Side chains at the interface of a minibinder for RuvC

The binder covers the exposed edge of a beta sheet, the face of an adjoining helix and several nearby loops on RuvC, a Holliday junction nuclease from Actinomycetota. This surface mixes hydrophobic side chains with polar and charged ones.

The target sequence, which may be a single domain of the protein, is: MSGHRVVGLDLSMTATGVALWDGTTVTVKLKGTGDQRLIGLRDALAYMVDGSELAVIEDMPARLQANAAKAVGFVHGTVRTLLLDLRVPYAAVSPATLKAYATGKGNADKTAMAIAALKRAGLEFGDDNECDAWWLRMAGLDWLGRPEFSLPAAQRDRLIKATWPVPKGNPS

The starting design, a minibinder of 77 residues, is: KTYTFKNPFPGPEISLSLQKPDLNEEDKKLLIGSMERLREGLIAFSYKNVEDKKEREKKIKEIKENTKKMIEDVRSQ

In silico complex, binder last:
Amino acid sequence: MSGHRVVGLDLSMTATGVALWDGTTVTVKLKGTGDQRLIGLRDALAYMVDGSELAVIEDMPARLQANAAKAVGFVHGTVRTLLLDLRVPYAAVSPATLKAYATGKGNADKTAMAIAALKRAGLEFGDDNECDAWWLRMAGLDWLGRPEFSLPAAQRDRLIKATWPVPKGNPS
Amino acid sequence: KTYTFKNPFPGPEISLSLQKPDLNEEDKKLLIGSMERLREGLIAFSYKNVEDKKEREKKIKEIKENTKKMIEDVRSQ
């Protein structure tokens, strides 16, 4: 557990995964229906992300059905606006880029992502959104030159596919 | 093991899951720090969203007591 101020975010209307600064992960579950859930998500994430050096979010899948795209878009718009308001630099990493970084294969499934986390870091993820949030944080740390473990250069090089913000204190 | 920060408000439930079976002392310090940050976030949310002082104080007390129990559990491992 490194304590660097990088946060990973696997966004969802119902169960958002967050990798905190200490490397532990949380799930933010939203109850009920309707757009008021967006306020709850924003307010919960504000205290988790405020003061971060970098936030790393998983970008929307390239192709979604119209109803799924709408809900995902509302969530992403809400969280990106929050990060901008708090002046937290962020990167959006595609699902394929994250999978290729973690496993070497851009089409890896959830099991492959969890196996890679166990192999590289000795961590057991029981599911899903927390594992992906953790990998997003690992990618952010690696981009900042602070990887927690070794990965093949070919996997690390996949991070160039994302657009990364200029870190604070590094005037480009 | 999962620690649940029960939000006494209508809103999100936050569950913190451990991926390591054994915590060393440095792990415990970091985890407790995260729990304290989450506690403070819920307290700040209470001030923002609960106008009635008596009800707000009740909810803040619940947040503090729940967090204290979780921190004590971490320290006892």

All structures here are computed, and every effect on binding is a prediction that no experiment has checked.

In the starting design, a binder strand pairs with the target's backbone at T25, T27 and K29. The loop after it reaches target E124, and a binder helix lies across target D22, M48, Y47 and D43. Each variant is made from, and compared with, the best design so far, called the parent.

What does S to A at position 34 do? The variant ranks far worse, and the starting design stays the parent. S34, in the binder helix, hydrogen bonds to target D22, and alanine lacks the hydroxyl for that bond. The variant cannot be placed reliably on the target, which suggests that this parent depends on the bond to position its helix.

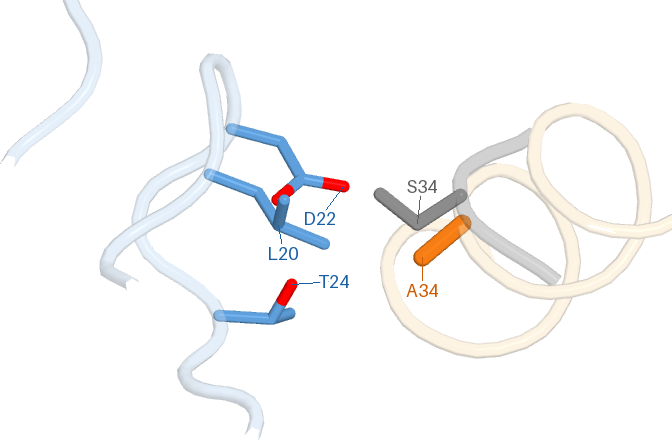
S to A at position 34, with the old side chain in gray, the new one in orange and target L20, D22 and T24 in blue. Here and below, any dashes link polar atoms that lie close in one sampled model; only those that persist from model to model count as bonds in the text.

How does I to E at position 14 fare? The predicted effect is strongly negative, so isoleucine stays. From the binder strand, I14 rests against the hydrophobic target residues V26 and M48, whereas glutamate leaves the arrangement of the complex uncertain. Burying a charge among these side chains is probably costly.

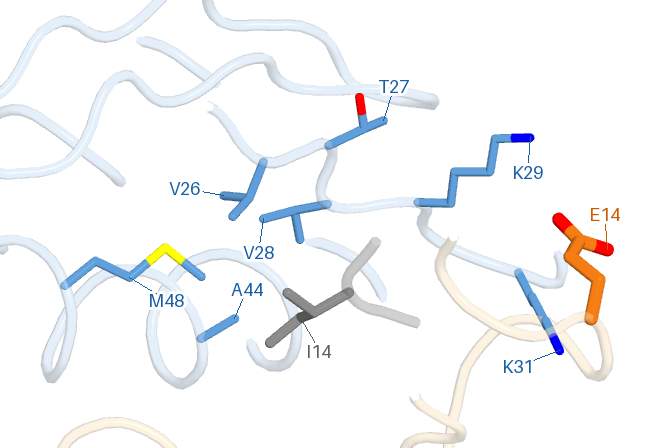
I to E at position 14, overlaid on the parent's pose, with target residues including V26, V28, A44 and M48.

What comes of F to I at position 45? This variant ranks better and becomes the parent. Both side chains reach from the binder helix to target D43, so the differences lie elsewhere. Binder Q19 gains a hydrogen bond to the backbone of target G23, and binder S34 gains one to target T24. Binder R37 trades target W21 and Y47 for a salt bridge with D22, while binder S17 loses its backbone bond to target T25. The smaller side chain may let the binder settle differently.

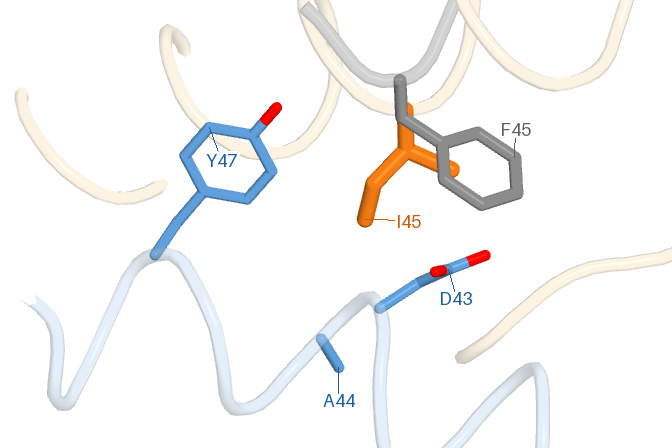
F to I at position 45, beside target D43, A44 and Y47.

What about L to K at position 30? The variant is expected to be a stronger binder, and the mutation is carried forward. Leucine at this helix position only grazes target D22 and T24, and lysine only grazes D22. Elsewhere, binder L16 comes against target T24. A positive charge near the acidic D22 may help, though so light a contact is thin evidence.

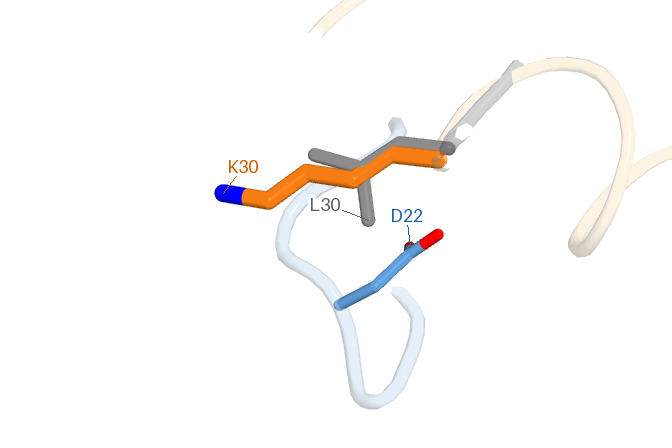
L to K at position 30, with target D22.

What happens with Q to N at position 19 together with G to L at position 41? The pair ranks worse, and neither mutation is kept. In the binder loop, the shorter asparagine retains the hydrogen bonds to target T25 and E124 and touches F125, but loses the bond to the G23 backbone. In the helix, leucine presses against target A44 and Y47, where glycine hardly reaches Y47. Binder N49 also loses its hydrogen bond to target D43. The shorter reach, the added bulk or both could be responsible.

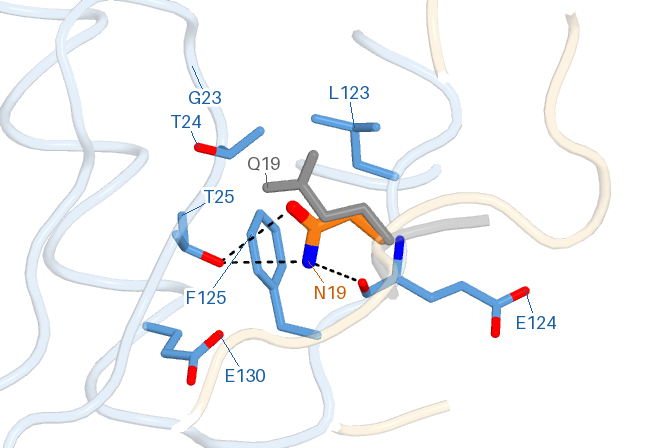
Q to N at position 19, among target residues including G23, T25, E124 and F125.

How does I to K at position 45 compare? It is expected to be a much weaker binder, so the parent keeps I45. Lysine lies against target D43 as isoleucine does, but forms no salt bridge despite the opposite charges. On the binder strand, I14 loses contact with target V26, and L16 with target T24. This position may influence how the whole binder sits, and a compact hydrophobic side chain seems to suit it better than a ring or a charge.

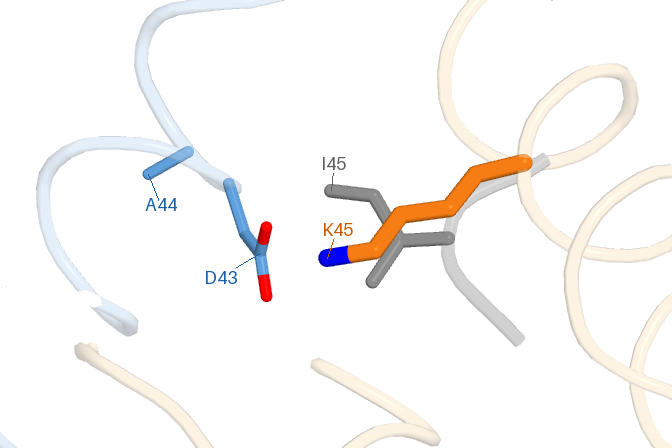
I to K at position 45, next to target D43 and A44.

What is the effect of P to V at position 12? The predicted effect is positive, making this the new parent. Proline, on the binder strand, touches target V28, G40 and A44, while valine meets target L30. Binder G11 gains a backbone hydrogen bond with target K31, and binder F9 and Q19 pick up target D43 and F125 respectively, although binder I14 leaves target V26. Valine favors strand geometry and removes proline's backbone constraint, which plausibly lets the pairing extend.

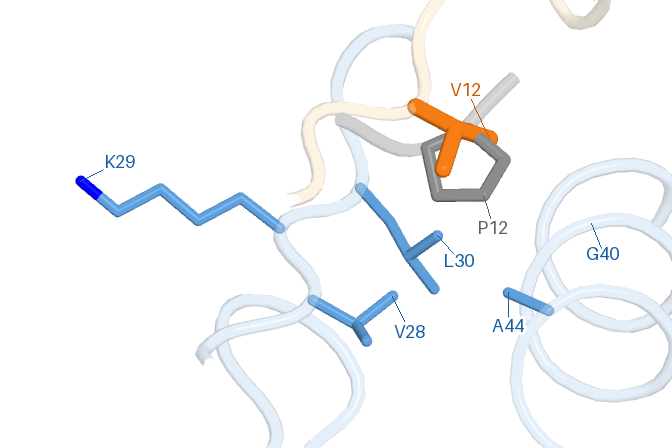
P to V at position 12, with target V28, K29, L30, G40 and A44.

Where does L to F at position 31 rank? It is about level with the parent, which is retained. Leucine in the binder helix just brushes target T24. The larger ring makes fuller contact there, and binder L38 reaches target Y47, yet the extra packing brings no clear predicted benefit.

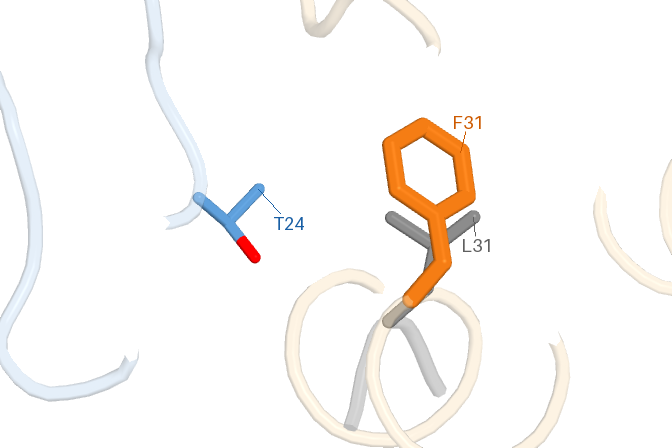
L to F at position 31, near target T24.

What follows from F to W at position 9? The predicted effect is neutral, and tryptophan is not adopted. Phenylalanine in this binder loop rests on target D43, and tryptophan covers A44 as well. Losses elsewhere may offset that gain: binder K30 gives up a hydrogen bond to the backbone of target D22, and binder I45 parts from target Y47.

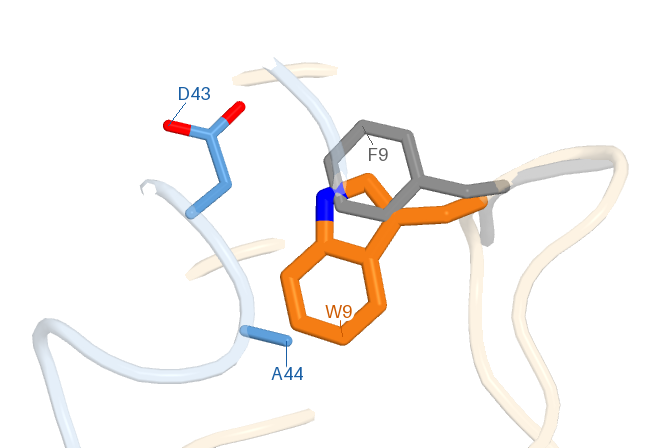
F to W at position 9, alongside target D43 and A44.

How do F to P at position 9 and R to F at position 37 fare together? The variant ranks better, and both mutations pass into the parent. Proline extends the loop's contact from target D43 to G40 and A44. In the helix, binder F37 replaces arginine's salt bridge to target D22 with packing against target M1, L20, Y47 and M48, a hydrophobic cluster well suited to an aromatic ring. Binder V12 shifts from target L30 to V28 and binder E13 meets target K31, while binder L16 and Q19 lose target V26 and F125 respectively. Better hydrophobic packing is a likely reason, but neither mutation can be credited alone.

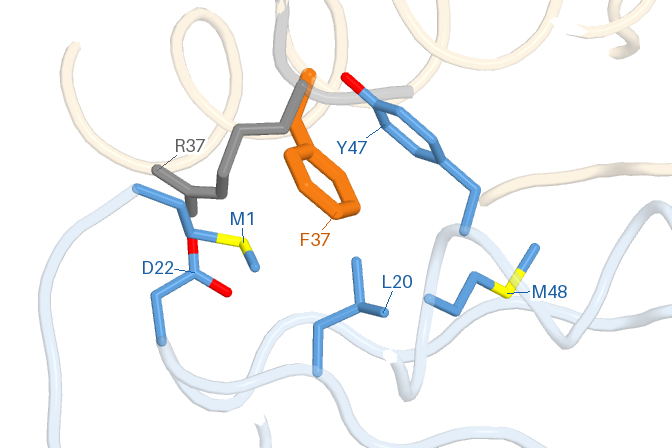
R to F at position 37, with target M1, L20, D22, Y47 and M48.

What does K to R at position 48 do? Predicted binding is about the same, so lysine remains. K48, in the binder helix, forms a salt bridge with target D43 but also sits near the positive target R42. Arginine holds no lasting contact with the target. Losing an attraction and a repulsion together may roughly cancel out.

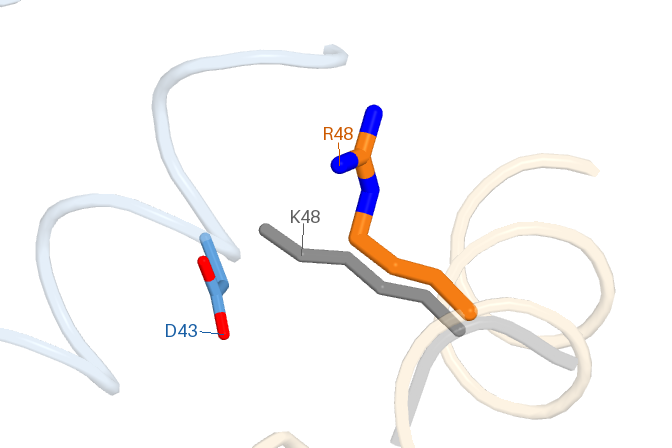
K to R at position 48, with target D43.

What about Q to H at position 19? The ranking hardly moves, and the parent keeps glutamine. Histidine preserves the hydrogen bonds to target T25 and E124 but loses the one to G23. It adds bonds to target E130 and the E124 backbone, and nestles against L123, E124, F125 and E130. Binder P21 also meets target E124, while binder K30 loses its bond to the backbone of target D22. The lost bonds may balance the new contacts.

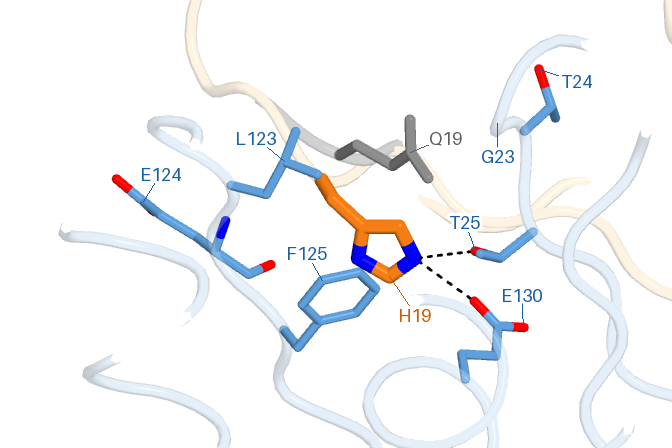
Q to H at position 19, among target residues including T25, L123, E124, F125 and E130.

How does E to D at position 40 compare? It ranks about the same and is not carried forward. Both acidic side chains only skim target Y47 from the binder helix, so shortening this one probably changes little at the interface.

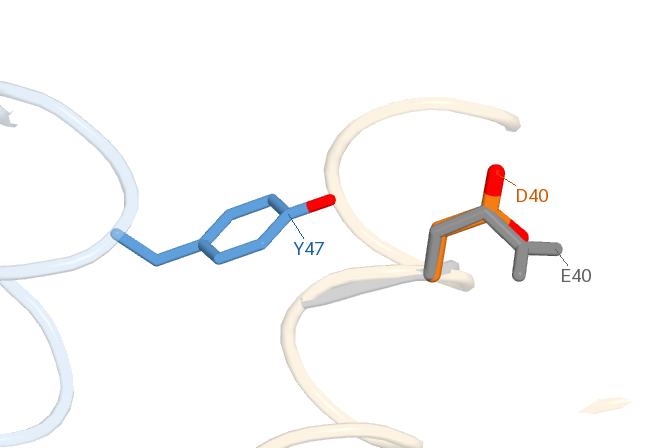
E to D at position 40, near target Y47.

What comes of P to E at position 10? The expected binding is essentially unchanged, and the parent stands. Proline in this binder loop lightly touches target Q36 and G40. Glutamate also brushes target R37 but forms no salt bridge with it, consistent with a position on the rim of the interface.

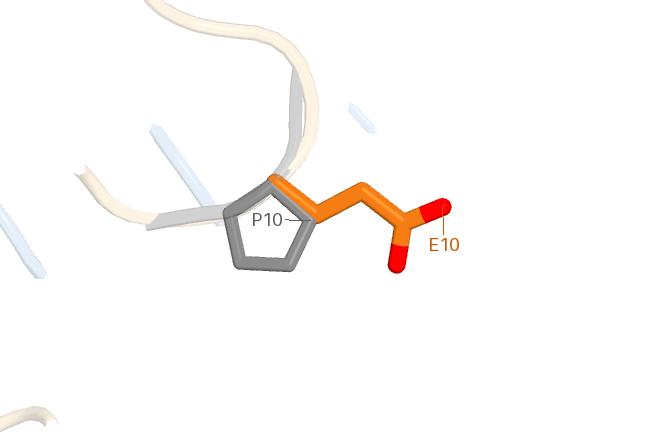
P to E at position 10, with no target residue close enough to be drawn.

What does S to A at position 34 do in the present parent? The predicted effect is neutral, and serine stays. Alanine loses the hydrogen bonds to target D22 and T24 but still lies against T24, and binder L16 moves from target T24 to V26. The same mutation ranks far worse in the starting design. The mutations adopted since then may hold the helix well enough to make the hydroxyl dispensable.

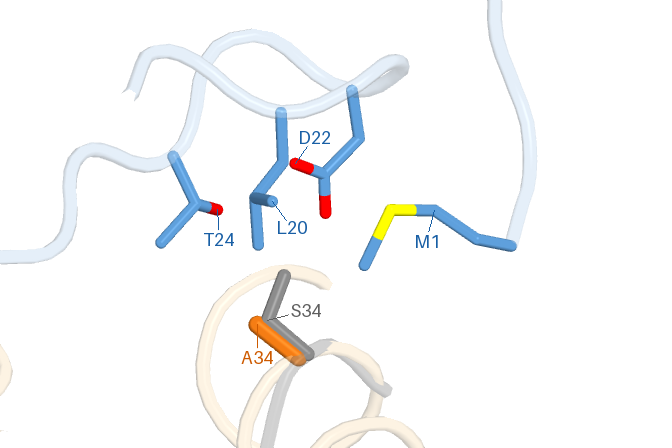
S to A at position 34, with target M1, L20, D22 and T24.

Where does L to Q at position 16 rank? It comes out roughly even with the parent and is not kept. Leucine on the binder strand touches target T24, whereas glutamine lies against V26 and hydrogen bonds to the T25 backbone. Binder Q19 and L38 gain contact with target F125 and V26 respectively, but binder S34 loses its bonds to target D22 and T24. This looks like an even exchange.

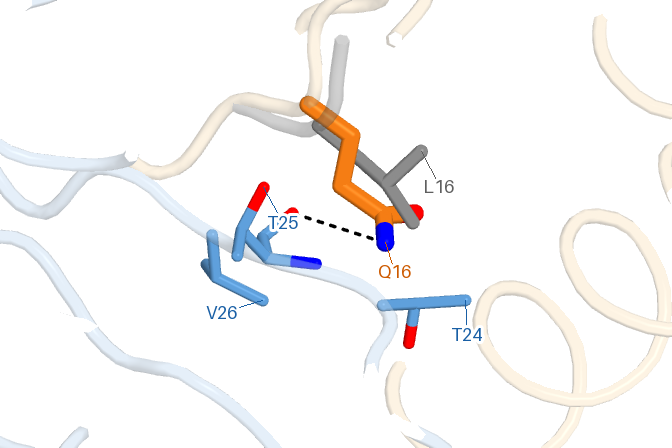
L to Q at position 16, beside target T24, T25 and V26.

The best design overall carries F to P at position 9, P to V at position 12, L to K at position 30, R to F at position 37 and F to I at position 45. It ranks far better than the start, and its interface is predicted with confidence.

Its sequence is: KTYTFKNPPPGVEISLSLQKPDLNEEDKKKLIGSMEFLREGLIAISYKNVEDKKEREKKIKEIKENTKKMIEDVRSQ

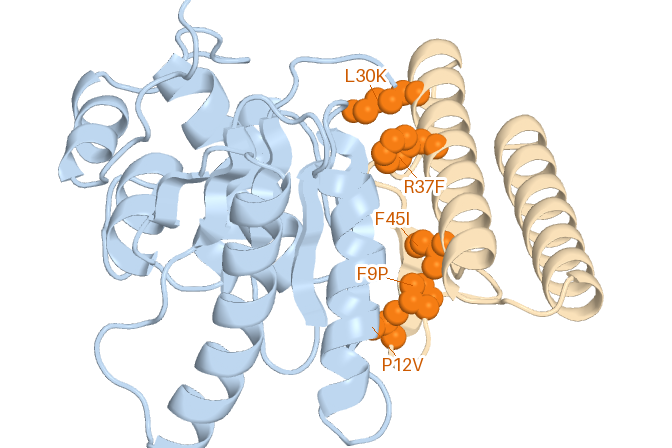
The whole final complex, with the target in pale blue, the binder in pale orange and the side chains that differ from the start as orange spheres.

What does this target want from a binder? The predictions favor backbone pairing along its sheet edge, with binder G11, E13 and S15 bonded to target K31, K29 and T27. Hydrophobic, strand-forming side chains at binder positions 12 and 14 cover target V28 and the adjoining helix. Position 19 suits a polar side chain that bonds to target T25 and a neighboring site, as glutamine and histidine both do.

On the binder helix, the predictions favor isoleucine at 45, lysine at 30 near target D22, and an aromatic ring at 37 against target M1, L20, Y47 and M48, the last supported only in combination with proline at 9. Serine at 34 is the safer choice, although its importance depends on the rest of the interface. Binder K48 and N49 supply polar contacts to target D43.

The predictions argue against glutamate at 14, lysine at 45, and asparagine at 19 combined with leucine at 41. Positions 10, 16, 31, 40 and 48 tolerate the mutations tried, and added contact alone is no assurance of stronger predicted binding.